A glutamate sits on a helix of the bacterial 16S rRNA methyltransferase RsmD, its negative charge flanked by small alanines and long, basic side chains. That helix and a neighbouring loop form the site for a 66-residue minibinder. Every structure and binding outcome here comes from computation, and none has been measured.

The target sequence: MRIIAGRWRGRPLIAPQGQATRPTSDRTREALFSMLASRIGSFEGLAVADVCAGTGALGLEALSRGAARCTFVERDRAAVEALRANIAKLGAEAEVRAIAAESFAGGAYDLVLIDPPYGTGLGQKVLPAIGLAPGGWASIETARDEAVAVPGFTVEAERVHGKARITLLRSAP

The starting binder: DYDDYGAEDLDPEIYKMFPPDVVRLLRLDRRLVAAKRMPDTPETRARKARLKAKMEAARAKIEANQ

The glutamate is the target's Glu81, and the binder surrounds it with Ile14, Tyr15, Phe18, Leu26 and Arg30. The binder's third helix reaches toward target Arg11 and Lys89. Each mutant below changes the binder and is compared with the parent, meaning the best design so far.

Y15K with I62P sends predicted binding downward. In the binder's first helix, Tyr15 hydrogen-bonds to target Glu81, whereas lysine finds no lasting partner despite its complementary charge. Proline may distort the third helix, which would fit the loss of nearby polar links to target Arg11 and Lys89. Either mutation could be responsible.

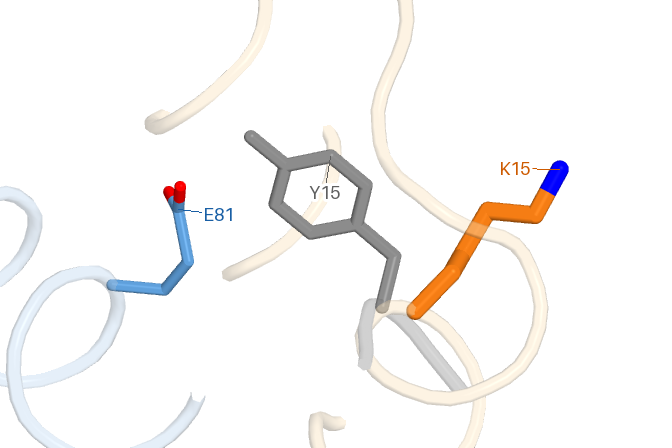
Y15K beside target Glu81, with the old side chain in gray, the new one in orange and the target in blue. Here and below, any dashes link polar atoms that lie close in one sampled model; the description keeps to bonds found in a majority of the models.

I'd call D11E with F18H a heavy loser for predicted binding. The parent's loop residue Asp11 forms a salt bridge with target Arg77, while Phe18, just past the first helix, nestles among target Ile14, Pro16, Glu81 and Ala82. Histidine's more polar ring may suit this largely nonpolar patch poorly, but the mutant cannot be placed reliably, so its contacts are unknown.

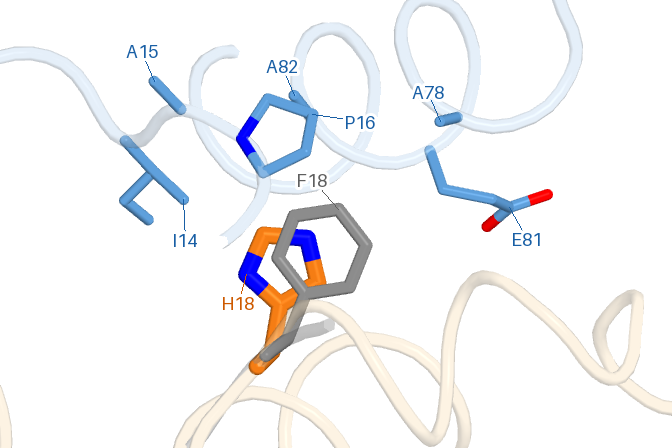
F18H laid onto the parent's pose, near target Ile14, Pro16, Glu81 and Ala82.

Make M17I and F18A, and recognition of the target is expected to deteriorate sharply. Ala18 only grazes target Ile14. At the end of the first helix, Ile17 reaches part of the vacated patch but lacks Met17's backbone hydrogen bond to target Gln17. The binder shifts, and its own Ile14 leaves target Arg77 and Ala78.

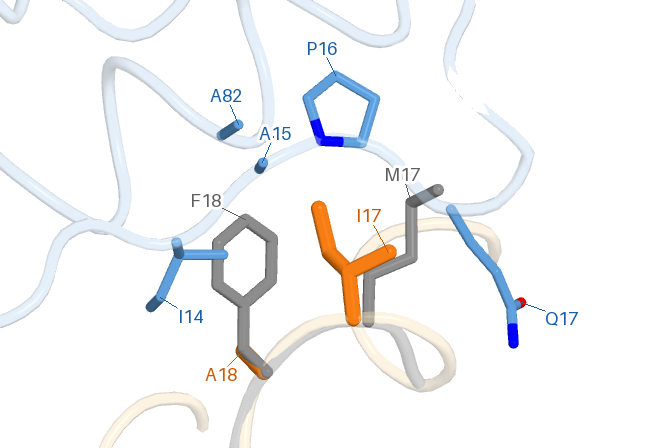
M17I and F18A near target Ile14, Pro16, Gln17 and Ala82, with the old binder laid onto the new pose.

Against the parent, R30N with R59H computes as far worse. Arg30, on the binder's second helix, pairs with target Glu81, and Arg59, on the third, hydrogen-bonds to the backbone of target Ala88. Shorter, largely uncharged replacements would struggle to keep those links, though there is no trustworthy model of this complex to check.

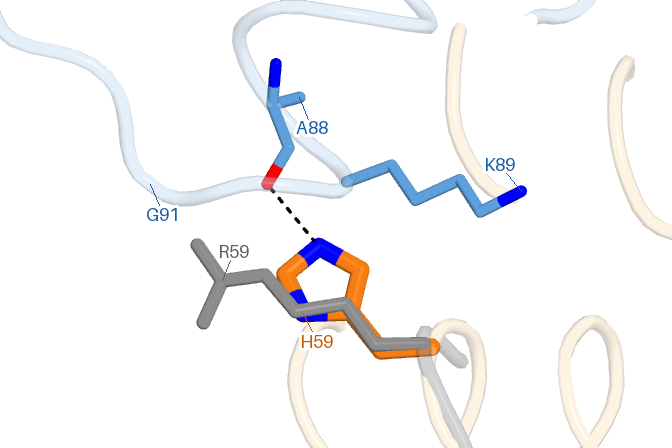
R59H with target Ala88, Lys89 and Gly91.

The P19S and R59I mutant is predicted to bind better, and it becomes the parent. Ile59 gives up the hydrogen bond to target Ala88 but still rests against target Lys89, whose hydrocarbon stem can suit a nonpolar neighbour. Binder Leu25 also gains contact with target Ala85. Loop position 19 has no stable target contact with either residue, but serine could relax the backbone, so the credit stays with the pair.

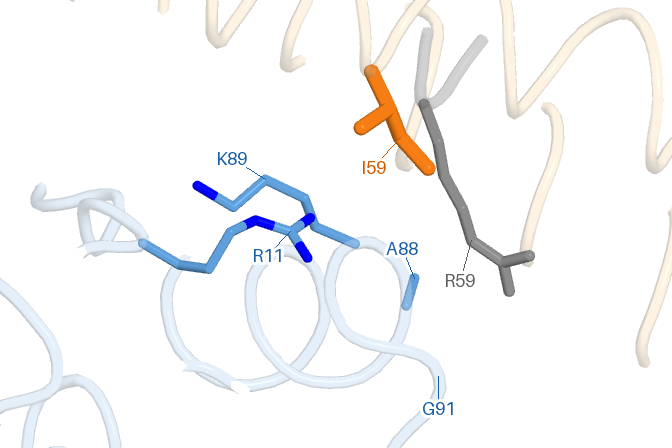
R59I with target Arg11, Ala88, Lys89 and Gly91.

A7V with M17F leaves predicted binding about level, and the parent stays. Loop position 7 remains out of contact. Phe17 adds a touch on target Ala78 while keeping methionine's contact with target Pro16 and its hydrogen bond to target Gln17. That bond joins two backbones, so it needs no particular side-chain group.

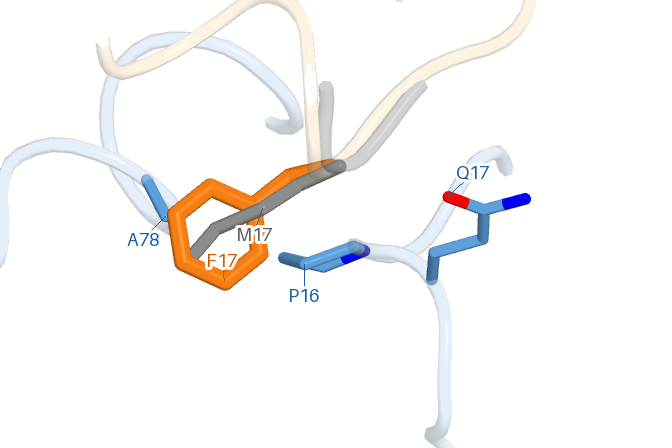
M17F with target Pro16, Gln17 and Ala78.

F18M with E63L is a loser by a wide predicted margin. Flexible Met18 covers part of the ring's patch but misses target Ile14. On the third helix, Glu63 forms salt bridges with target Arg11 and Lys89 in this parent, and uncharged leucine merely brushes the lysine. Packing and charge pairing suffer together, so their costs can't be separated.

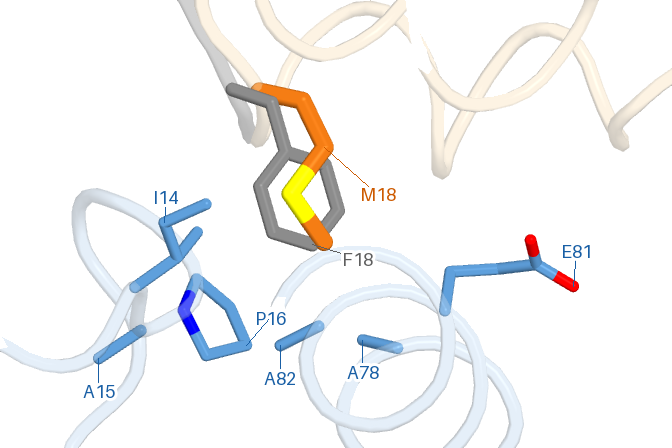
F18M among target Ile14, Pro16, Glu81 and Ala82.

With L10E and E63D, recognition is expected to continue much as before, and neither is kept. Asp63 loses glutamate's packing but holds both salt bridges, suggesting that a shorter acid can do the job. Loop residue 10 gives up a faint contact with target Glu81. Elsewhere, target Arg84 gains a salt bridge with binder Asp29 but also comes near the like-charged binder Arg30.

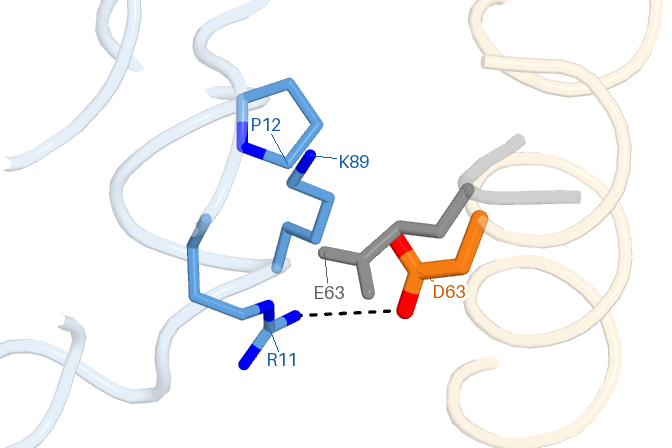
E63D with target Arg11, Pro12 and Lys89.

Compared with the parent, Y15A with T44I is predicted to bind better, and both mutations carry forward. Tyr15 has already lost its hold on target Glu81 in this parent, so trimming it sacrifices no stable contact. Neither Ala15 nor position 44, in the third helix, engages the target. Binder Tyr5 newly settles against target Arg84, but the contacts offer no direct explanation for the gain.

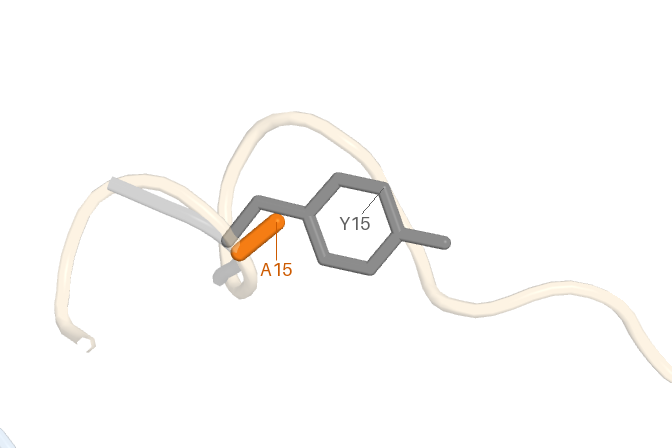
Y15A, with no target residue close enough to be drawn.

The F18A and Q66R mutant binds far worse in the prediction. Alanine removes the ring that spans from the target's loop to its helix, and arginine replaces the terminal Gln66, which touches target Pro12 and hydrogen-bonds to target Lys89. No dependable binding arrangement emerges. The earlier changes at position 18 make the missing ring my main suspect.

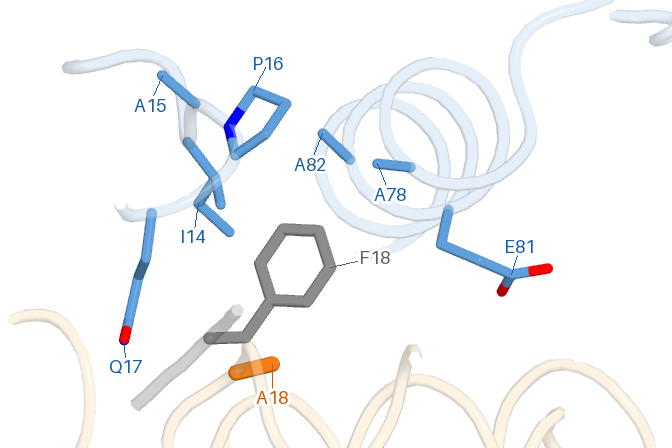
F18A among target Ile14, Ala15, Pro16, Glu81 and Ala82.

Y5W with F18N drives predicted binding steeply downward. Small, polar Asn18 abandons the phenylalanine's contacts and only skims target Gln17, as one might expect of an amide facing a greasy surface. In the binder's opening loop, the bulkier Trp5 fails to keep tyrosine's contact with target Arg84.

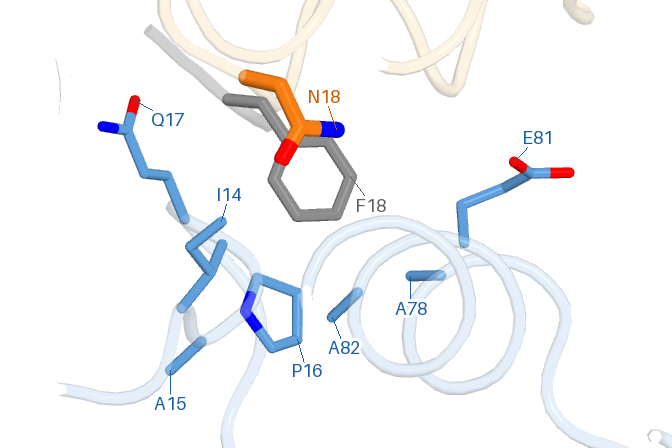
F18N among target Ile14, Pro16, Gln17, Glu81 and Ala82.

I'd rate Y5E with D29T a large predicted loss. Glu5 makes no lasting contact with target Arg84, opposite charge notwithstanding. On the second helix, Thr29 touches that arginine instead of Asp29's partner, target Ala88. The disturbance spreads, with binder Phe18, Leu25 and Leu26 losing contact with target Glu81, Lys89 and Arg84, respectively.

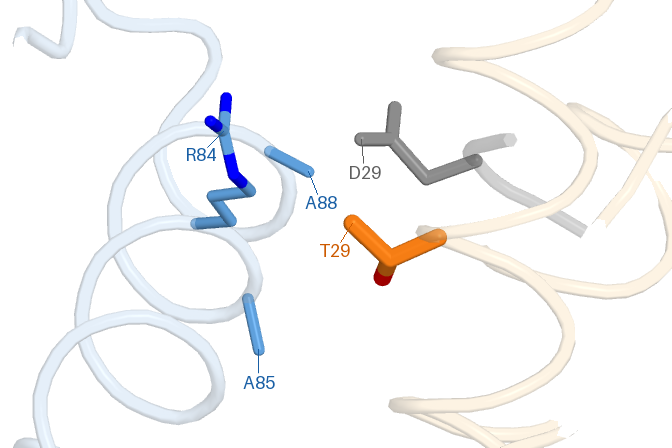
D29T with target Arg84, Ala85 and Ala88.

Should L26Y and I62V be made, modelled recognition deteriorates badly. Leu26, on the second helix, lies against target Glu81, Arg84 and Ala85, but tyrosine keeps only Glu81, and binder Arg30 loses its salt bridge. Val62 still reaches target Ile14 as isoleucine does, which points toward a poor fit at position 26 without proving it.

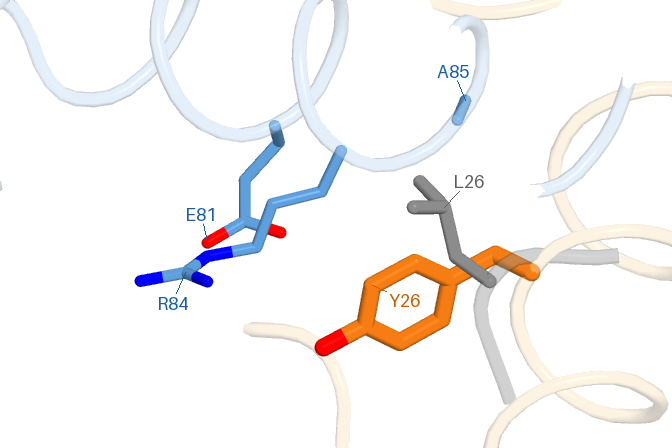
L26Y with target Glu81, Arg84 and Ala85.

Set beside the parent, L26I with I59L is predicted to be far worse. Leu59 stays against target Lys89, but Ile26, like tyrosine, retains only target Glu81. Binder Leu25 also loses target Ala85 and Lys89, and binder Ile62 loses target Ile14. Both mutations simply move a side-chain branch, so shape seems to matter beyond greasiness alone.

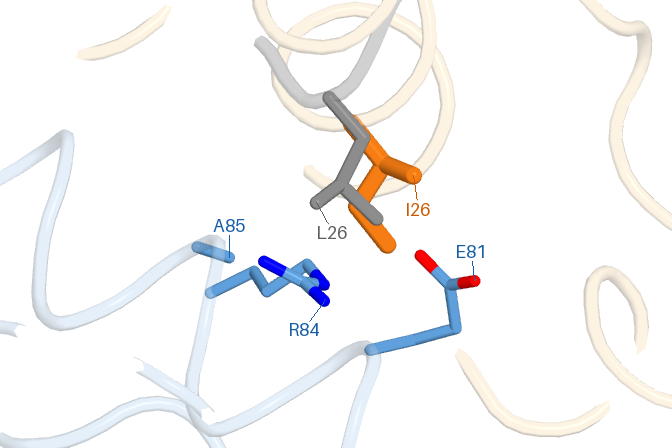
L26I with target Glu81, Arg84 and Ala85.

The M17K and K36R mutant is expected to bind about as well as the parent, which stays. Lys17 loses contact with target Gln19 but keeps the backbone hydrogen bond, and its long stem apparently stands in for methionine against target Pro16 and Ala78. Position 36, on the second helix, stays positive and out of contact.

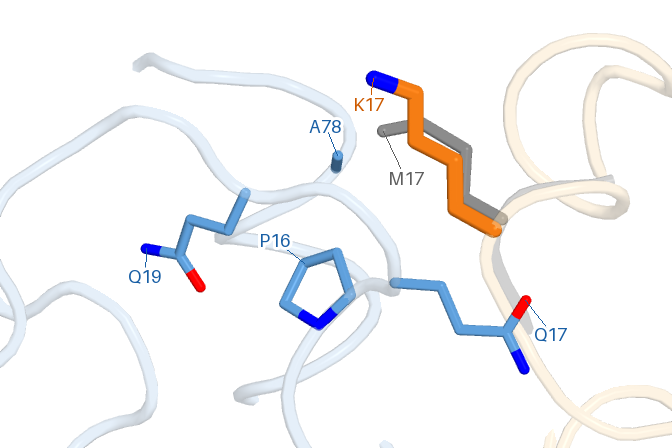
M17K with target Pro16, Gln17, Gln19 and Ala78.

D11Q with M17L moves predicted binding in neither direction to speak of, so the parent stands. Neutral Gln11 gives up the salt bridge to target Arg77, suggesting that this pairing is dispensable. Leu17 lets go of target Gln19 and Ala78 yet preserves the contact with Pro16 and the backbone bond to Gln17.

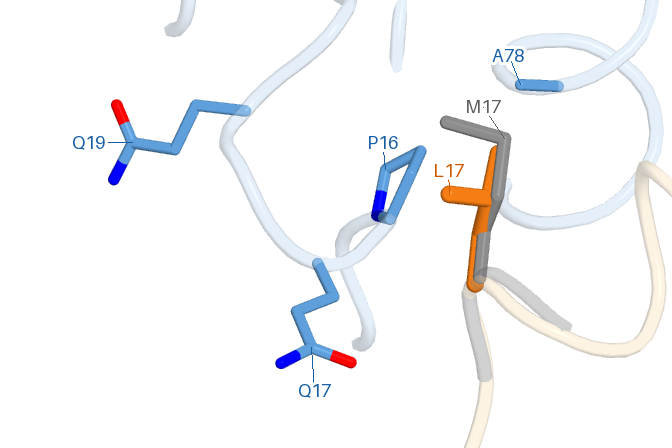
M17L with target Pro16, Gln17, Gln19 and Ala78.

I'd call D11E with R30L a big loser in the prediction. Glu11 keeps the salt bridge to target Arg77, but Leu30 has no charge to offer target Glu81. Binder Tyr5, Leu25 and Asp29 also lose contacts along the target's helix. Since position 11 tolerates even a neutral residue, the loss of Arg30 is the likelier cause.

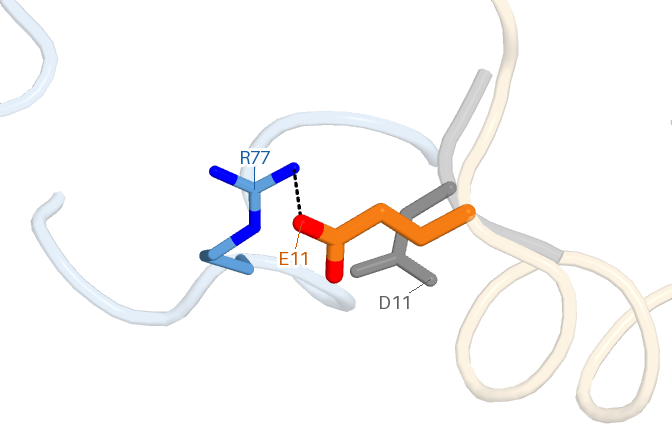
D11E with target Arg77.

Introduce M17S and E63W, and recognition is predicted to weaken. Ser17 keeps the same target contacts as the tolerated leucine. Trp63 spreads over target Arg11, Pro12, Lys89 and Leu90 but forfeits both salt bridges, and binder Ile62 leaves target Ile14. Extra bulk appears to be a poor substitute for an acid between two basic residues, though serine may contribute.

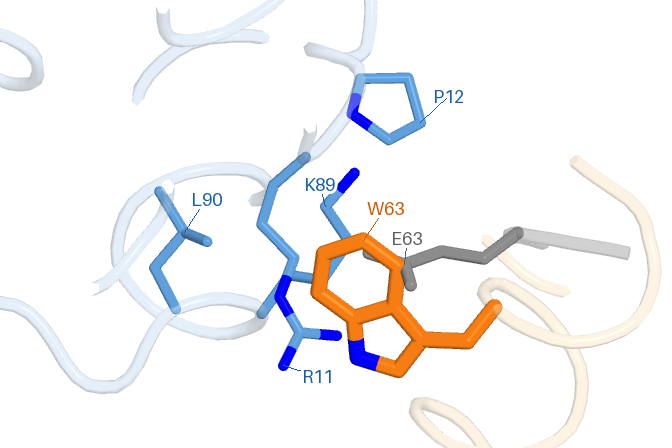
E63W with target Arg11, Pro12, Lys89 and Leu90.

The best design overall carries Y15A, P19S, T44I and R59I. It is predicted to bind far better than the starting binder, with a confidently modelled interface.

Its sequence: DYDDYGAEDLDPEIAKMFSPDVVRLLRLDRRLVAAKRMPDTPEIRARKARLKAKMEAAIAKIEANQ

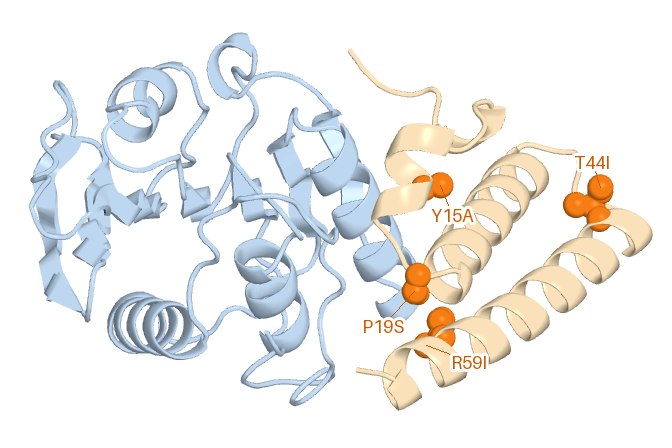
The final complex, with the target in pale blue, the binder in pale orange and the side chains that differ from the start as orange spheres.

The predictions favor a closely fitted nonpolar centre with well-placed charges around it, although every mutant changes two positions, so single-residue lessons are inferences. Binder Phe18 should span target Ile14, Pro16, Glu81 and Ala82, with binder Leu25 and Leu26 lying along the target's helix. Arginine at position 30 answers target Glu81, and an acid at 63, either glutamate or aspartate, meets target Arg11 and Lys89. Binder Tyr5 against target Arg84 and binder Ile59 against target Lys89 round out the favored arrangement.

There is more freedom at binder position 11, and at 17, where phenylalanine, lysine and leucine all preserve the backbone bond to target Gln17. The changes to avoid, on these predictions, are a smaller or more polar residue at 18, an aromatic or beta-branched one at 26, and the loss of charge at 30 or 63.